# Minibinder mutations against an RpiB/LacA/LacB family sugar-phosphate isomerase

The target is an RpiB/LacA/LacB family sugar-phosphate isomerase from Lachnospiraceae.

Target sequence: MKVVIGSDGAGFQLKEEIRRHLMETGHEVLDLGTRELEHALTYIKAADNVSQAVLEGRAERGIVFCGSGSGVAIVANKHKGIYCVPAESLWSACKARFINNANVLALGGSILGAAMARDMADIFLHTEFHGGAAPERAAVLENLLAEVKELEDQLF

Starting binder sequence: GALTYAERVARAREYIRANRDAFKAFIKARKEELEEEEELDEDEEEFLEFIARVADGEDEEENAEQKMYLLQAIYQMQEFLEEVGGEGGEEEQ

A model of the two together, with the target as the first chain:
């Protein structure tokens, strides 16, 4: 799967751990954030770059990193068609995909250890929207997502 | 080397099955704690019941949430073992 990633300075170390893990486990990774700490991007620019790449179809999923994860999530969600979830647990990373069909995950480099973040990234990239759910539950989730997208169309 | 997601999930399942008694003790302790605090919700109950079935050797087709439950159980077991094992200290007689 093609994945675009990006961090500011505070998220850089965690982003490097995740980049390495994703490459080693067979993902094609595009890094559009901070490449070296001497020339760090802001969380705003990193999240904007990742969001645009997802919207342009250069990657199917994005993962953005800052200190807490909150700033990159705010910026990502200013883009119509981007559904970013900041996550601090395996549970929330899974629900981001399973429930909400999120296309961008936000991780906090000051919050998460590398081991958990690797599992969270894997869960995010391998969890399908309502994957394996009973048909009735899948239908409910599809209808709720349609309502989210209708609201988005009204607001953007 | 790095483990793929499928390998990580499979190892978690095998570990739970190989450590049935430990996971049953964890599940019992966690349920009692949540019931005493009146904090047992539907999601937590589903998680604990699924892990109990896995520990008992039952097979079922796992949906995406259940694969996450397998990994979550590994982290919660590690925390549980640290709590019941405590930090090592010498006890003097």
């Amino acid at each position: 799967m093609k994945v675009v990633i990006g961090s500011d300075g505070a998220g850089f170390q965690l982003k490097e751990e995740i980049r390495r893990h994703l490459m080693e486990t067979g993902h094609e990774v595009l890094d559009l954030g901070t490449r070296e700490l001497e020339h760090a991007l802001t969380y705003i620019k990193a999240a904007d770059n990742v969001s645009q790449a997802v919207l342009e179809g250069r990657a199917e999923r994005g993962i953005v990193f800052c200190g807490s994860g909150s700033g990159v999530a705010i910026v990502a969600n200013k883009h119509k068609g981007i559904y970013c979830v900041p996550a601090e647990s395996l549970w929330s990373a899974c629900k981001a995909r399973f429930i909400n069909n999120a296309n961008v995950l936000a991780l906090g480099g000051s919050i998460l250890g590398a081991a958990m973040a690797r599992d969270m990234a894997d869960i995010f990239l391998h969890t399908e929207f309502h994957g394996g759910a009973a048909p009735e539950r899948a239908a409910v989730l599809e209808n709720l997502l349609a309502e989210v997208k209708e609201l988005e169309d009204q607001l953007f | 080397g790095a483990l793929t997601y499928a390998e990580r999930v499979a190892r978690a399942r095998e570990y739970i099955r190989a450590n049935r008694d430990a996971f049953k003790a964890f599940i019992k302790a966690r349920k009692e704690e949540l019931e005493e605090e009146e904090e047992l919700d539907e999601d937590e109950e589903e998680f604990l019941e699924f892990i109990a079935r896995v520990a008992d050797g039952e097979d079922e087709e796992e949906n995406a949430e259940q694969k996450m439950y397998l990994l979550q159980a590994i982290y919660q077991m590690q925390e549980f073992l640290e709590e019941v094992g405590g930090e090592g200290g010498e006890e003097e007689q």

All structures and binding effects here are model predictions, and experiments might show something different.

## R8K+F47N+Y75M

In the starting binder, R8 forms a salt bridge with target D119, and F47 rests on target W91. Y75 lies against target L90, M116 and D119, hydrogen bonding to D119 and the A115 backbone.

With these mutations, predicted affinity falls, so the start remains the working design. K8 pairs with target D119 and D122, but N47 loses contact and M75 makes neither hydrogen bond. Losing two aromatic rings probably outweighs the added salt bridge.

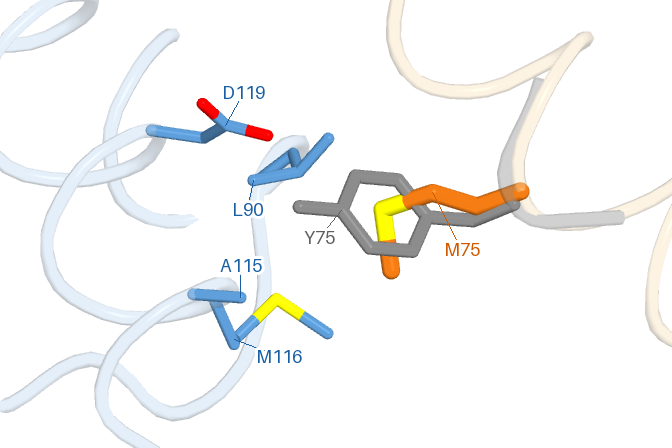
Y75M beside target L90, A115, M116 and D119, with the old side chain gray, the new one orange and target residues blue. Throughout, dashed lines are the polar contacts of just the one model drawn; only those that persist from model to model count as bonds in the text.

## N63G+Y75V

Binder loop residue N63 touches target G132, while Y75 on helix 4 covers the patch around target M116. The mutant ends up binding worse in the model. G63 and V75 only graze the target, suggesting that valine is too short to stand in for the ring.

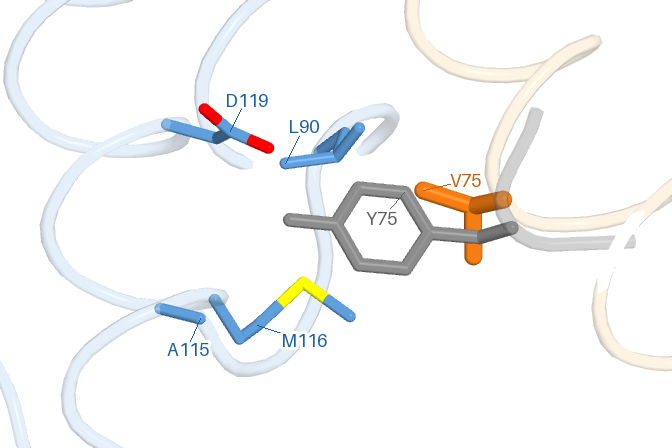
Y75V with target L90, A115, M116 and D119.

## Y5W+D43S+F47G

Y5 on binder helix 1 meets target D122, I123 and H126, and D43 and F47 on helix 3 contact target W91. Of the working design and this mutant, the better predicted binder is the working design. W5 keeps its neighbors, but S43, G47 and the unchanged Y69 lose target W91, which may explain the decline.

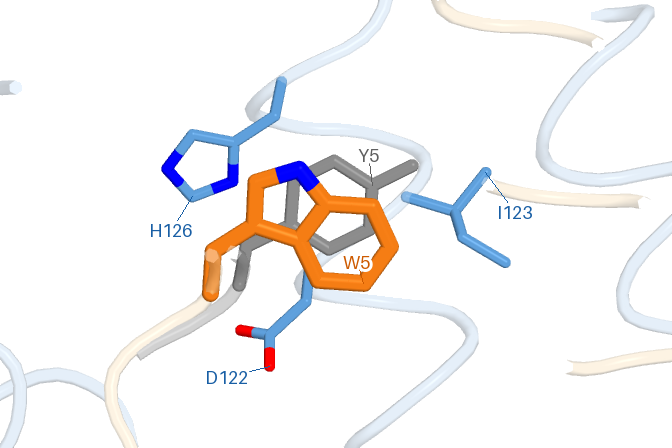
Y5W with target D122, I123 and H126.

## A2L+R8F

Binder A2 brushes target H21, E24 and T25, and R8 pairs with target D119. Taken together, these mutations appear to strongly disfavor predicted binding. L2 finds no lasting contact, and F8 meets target D119 without a complementary charge. The lost salt bridge is a plausible cause, though Y75 also loses its bond to target A115.

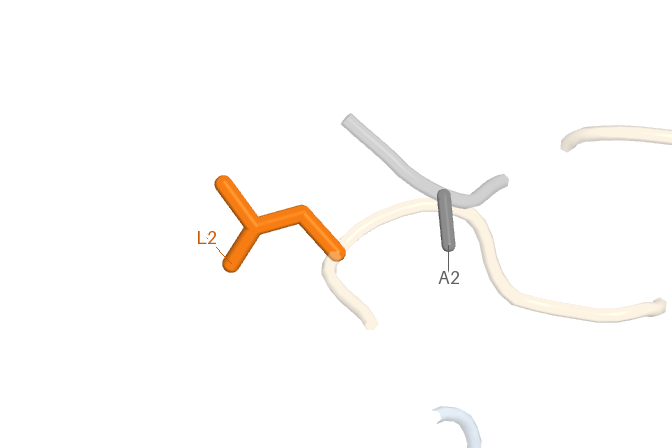
A2L, with the old binder laid onto the new pose and no target residue near enough to draw.

## A64L+Y69R+L71K

On binder helix 4, A64 touches target F98 and T127 and shares a backbone hydrogen bond with G131. Y69 contacts target W91, and L71 target D119 and I123.

This mutant is predicted to bind far worse. The model cannot place it reliably, so its contacts are unknown. Two new positive charges on a largely nonpolar face may be responsible.

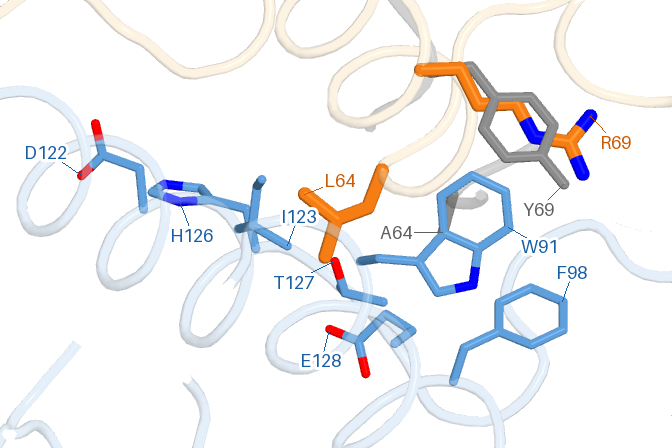
A64L and Y69R laid onto the earlier design's pose, near target residues including W91, F98 and T127.

## Y15R+Q72R

Binder Y15 has no stable target contact, and Q72 only skims target L90. When both become arginine, predicted affinity drops. Neither engages the target firmly, while binder F47 and N63 lose their contacts and A64 its backbone bond. These scattered losses suggest a shift in how the binder sits.

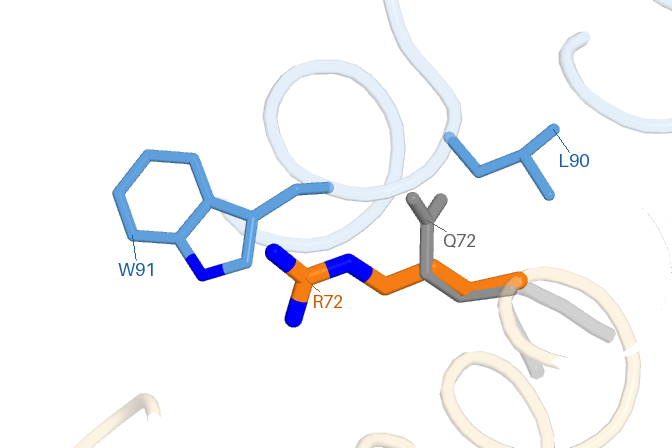
Q72R with target L90 and W91.

## A2Y+Y75W

Binder A2 lies loosely by target H21, E24 and T25, and Y75 hydrogen bonds to target A115 and D119. With this pair, the binder ends up with better predicted binding and becomes the working design.

Y2 now lies against target R20, H21, E24 and R118. W75 covers target L90, A115 and M116 and still hydrogen bonds to D119. Both larger side chains probably bury more surface, but their contributions cannot be separated here.

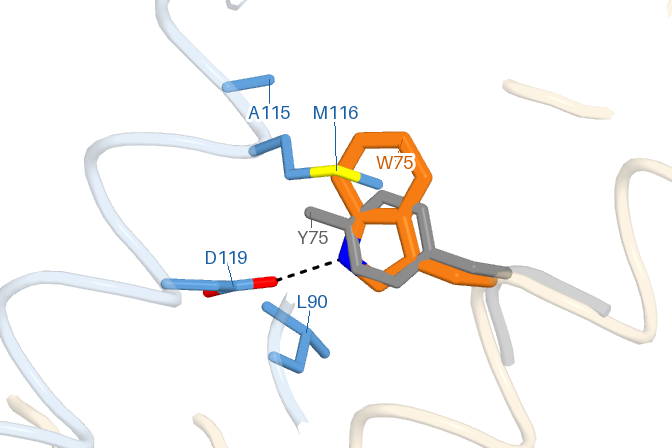
Y75W with target L90, A115, M116 and D119.

## L71V+W75F

Binder L71 contacts target D119 and I123, and W75 hydrogen bonds to the same aspartate. Between mutant and working design, the model prefers the working design by a wide margin. V71 trades target I123 for L90. F75 covers the same patch as tryptophan but has no side-chain donor, so the missing hydrogen bond may be much of the cost.

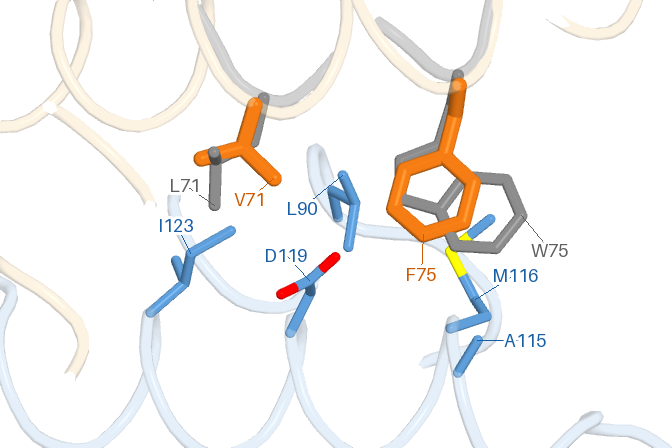
W75F and L71V with target L90, A115, M116, D119 and I123.

## Y2T+M68E

Binder Y2 rests on the patch around target H21, and M68 nestles among target L90, W91, C94 and I123. As a pair, the mutations appear to disfavor binding in the model. T2 hydrogen bonds to target E24, and E68 to the backbone of target W91. These bonds probably cannot repay losing a ring and placing a charge in nonpolar surroundings.

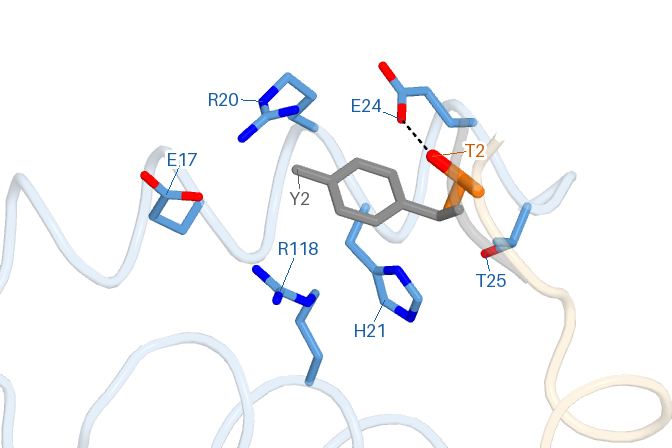
Y2T with target E17, R20, H21, E24, T25 and R118.

## L3K+Y5K+E44M

Binder Y5 sits against target D122, I123 and H126. L3 lightly touches target H21, T25 and D122, and E44 grazes target W91. The result is much worse predicted binding, with no dependable placement on the target. Losing Y5, the only firm contact among the three, is the likeliest reason.

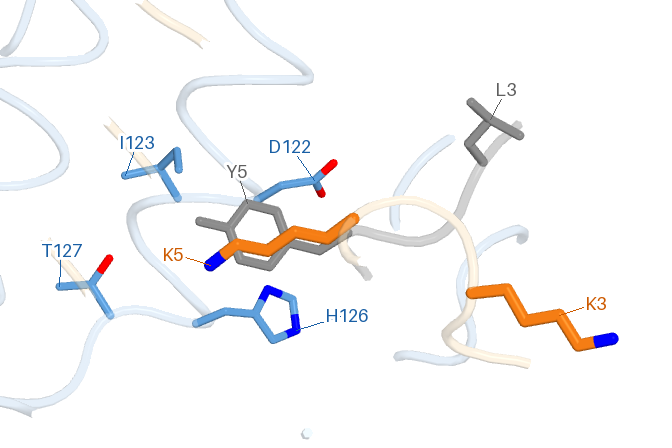
Y5K and L3K with target D122, I123, H126 and T127.

## G1D+A64E+E65D

Binder G1 brushes target E24, and A64 contacts target F98, T127 and G131. E65 lies along target C94 and F98 and forms salt bridges with K95 and R137.

These mutations lower the computed affinity. D1 has no lasting partner, E64 loses target F98, and D65 loses target C94 and R137. Aspartate may be too short to bridge both basic residues.

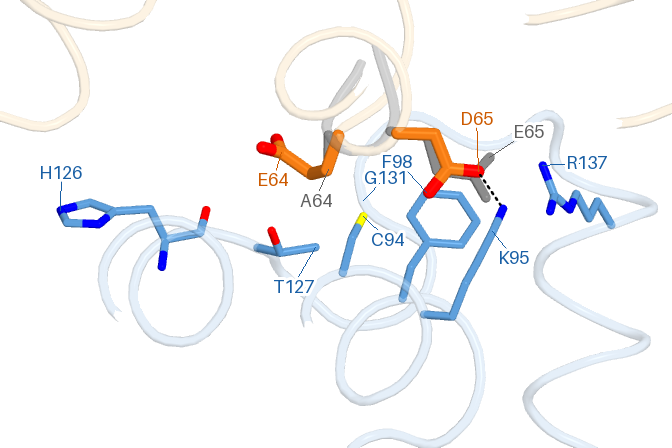
A64E and E65D with target residues including K95, F98, G131 and R137.

## T4S+E65D

Binder T4 grazes target T25, and E65 pairs with target K95 and R137. Here the binder ends up binding worse in the prediction. S4 behaves like threonine, whereas D65 again loses target C94 and R137, and binder D43 loses a salt bridge to target K95. This strengthens the inference that glutamate's extra reach matters.

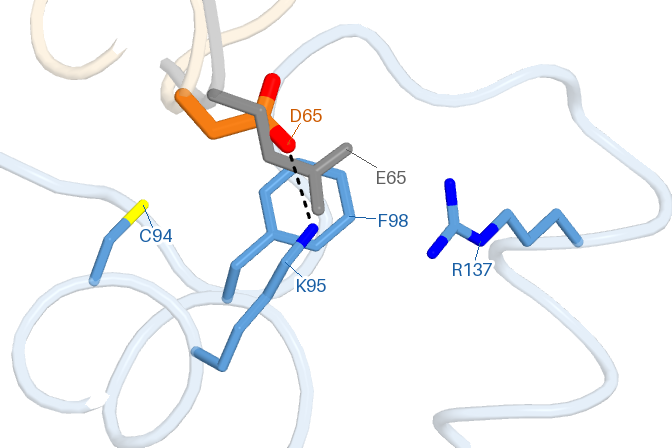
E65D with target C94, K95, F98 and R137.

## Y5F+R8H+E44W

Binder Y5 contacts target D122, I123 and H126, R8 pairs with target D119, and E44 skims target W91. Of the two designs, the working design is expected to bind better. F5 keeps its contacts, W44 makes none that last, and H8 offers target D119 only a hydrogen bond. The weaker charge pairing is a likely cause.

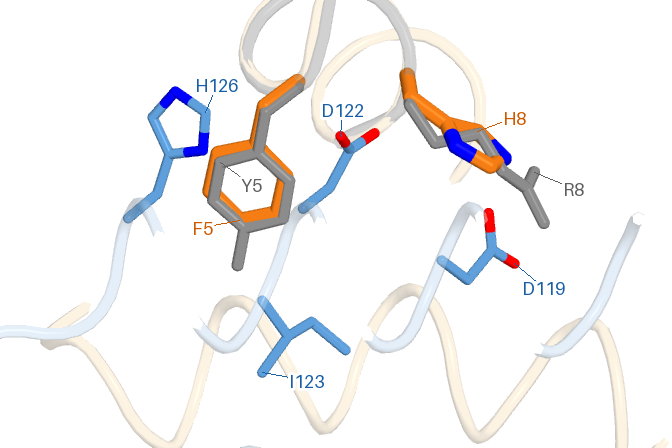
Y5F and R8H with target D119, D122, I123 and H126.

## R8Y+Y69W+W75I

Binder R8 and W75 both engage target D119, and Y69 leans on target W91. Taken as a set, these mutations appear to weaken modelled binding severely. No trustworthy pose emerges, but removing both polar partners of target D119 could account for that.

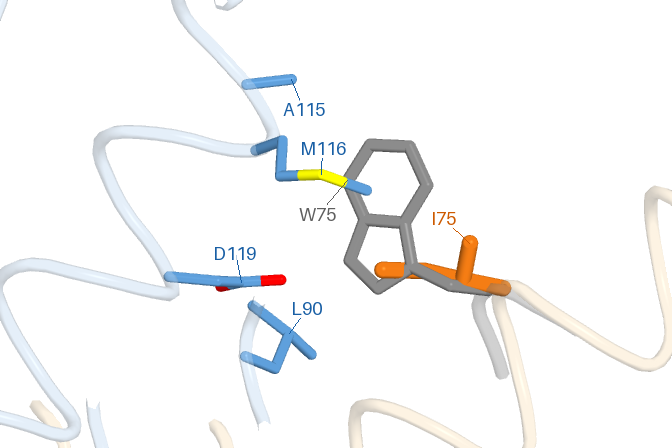
W75I laid onto the earlier design's pose, with target L90, A115, M116 and D119.

## E65L+Q72Y

Binder E65 bridges target K95 and R137, and in the working design Q72 rests on target W91. This mutant is predicted to bind about the same and is not kept. L65 retains only target F98, while Y72 lies against target W91. Nonpolar burial may offset the lost salt bridges, though the contacts alone do not explain the tie.

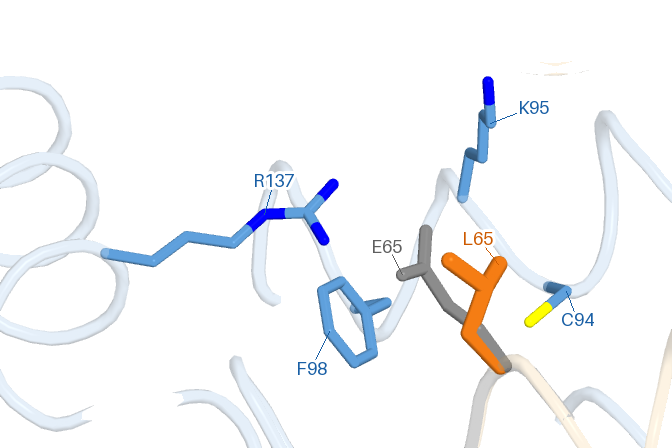
E65L with target C94, K95, F98 and R137.

## L3N+L71R

Binder L3 sits loosely by target H21, T25 and D122, and L71 contacts target D119 and I123. With both leucines replaced, predicted affinity falls. N3 stays peripheral, while R71 and R8 gain salt bridges to target D119 and D122, respectively. However, position 71 loses target I123 and binder A64 detaches from target G131, suggesting that arginine disturbs the seating of helix 4.

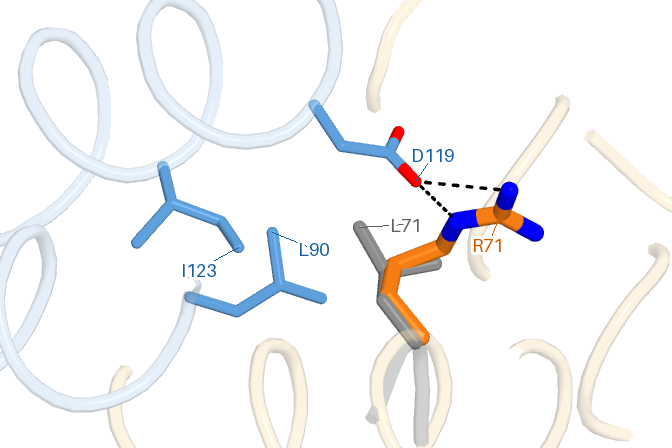
L71R with target L90, D119 and I123.

## Y2A+A64D+Q72L

Binder Y2 covers the patch around target H21, A64 sits by target F98, T127 and G131, and Q72 touches target W91. The mutant ends up binding about as well in the model and is not carried forward. A2 gives up tyrosine's packing, L72 keeps target W91, and D64 adds a hydrogen bond to the backbone of target E128. Gain and loss may cancel.

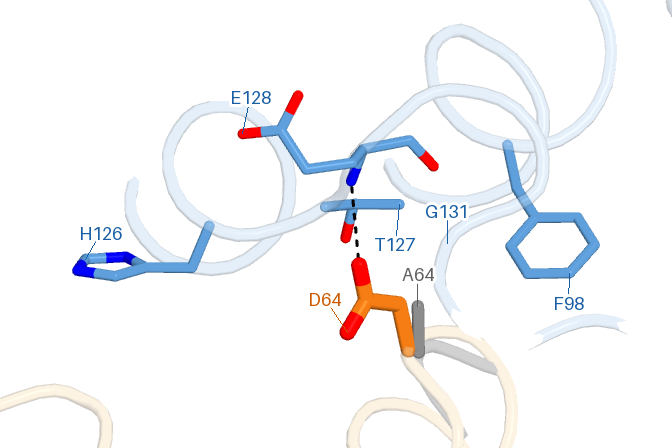
A64D with target F98, H126, T127, E128 and G131.

## A64D+L71I+I74L

Binder A64 adjoins the target loop from T127 to G131, L71 contacts target D119 and I123, and I74 has no stable target partner. Of the mutant and the working design, the better predicted binder is the mutant, which is kept.

D64 again bonds to the backbone of target E128, this time with binder Y2 in place. I71 exchanges target I123 for L90, and L74 stays out of contact. The added bond is a plausible source of the gain, although no mutant isolates it.

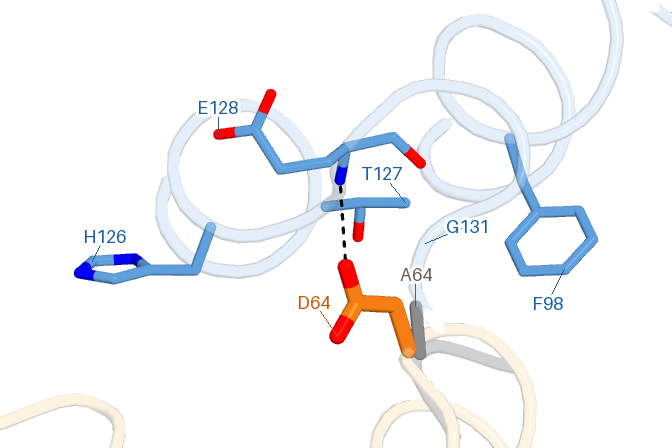
A64D beside target F98, H126, T127, E128 and G131.

## A2Y+A64D+L71I+I74L+Y75W

The best design overall carries these five mutations. It is predicted to bind better than the start, with a confidently modelled interface.

Final binder sequence: GYLTYAERVARAREYIRANRDAFKAFIKARKEELEEEEELDEDEEEFLEFIARVADGEDEEENDEQKMYLIQALWQMQEFLEEVGGEGGEEEQ

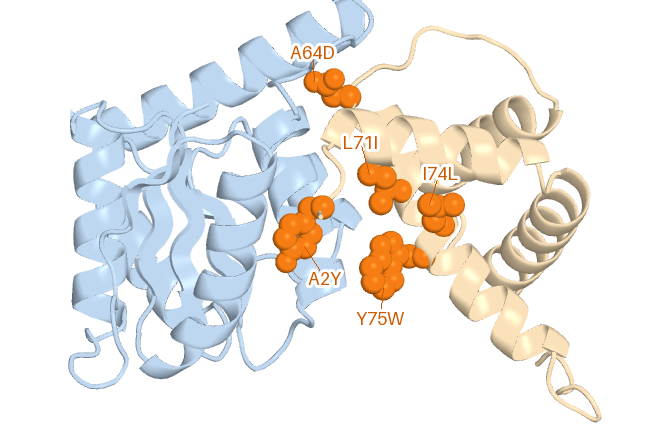
The final complex, with the target pale blue, the binder pale orange and side chains that differ from the start as orange spheres.

Because every mutant combines mutations, the preferences of single positions are inferences. Binder helix 4 carries most of the interface. The predictions favor nonpolar side chains around target L90, W91 and I123, with methionine at binder position 68 and leucine or isoleucine at 71, plus aromatic rings at 47 and 69 against target W91. At 75 they favor a large ring that can donate a hydrogen bond to target D119.

Around this core, they favor tyrosines at binder positions 2 and 5, arginine at 8 facing target D119, and aspartate at 64 reaching the backbone of target E128. At 65, glutamate spans target K95 and R137 where aspartate does not, although leucine is tolerated alongside Q72Y.

The predictions argue against shrinking the aromatic contacts, placing charges at 68 or 71, and removing the polar partners of target D119. Mutants that add a salt bridge while giving up packing are predicted to bind worse.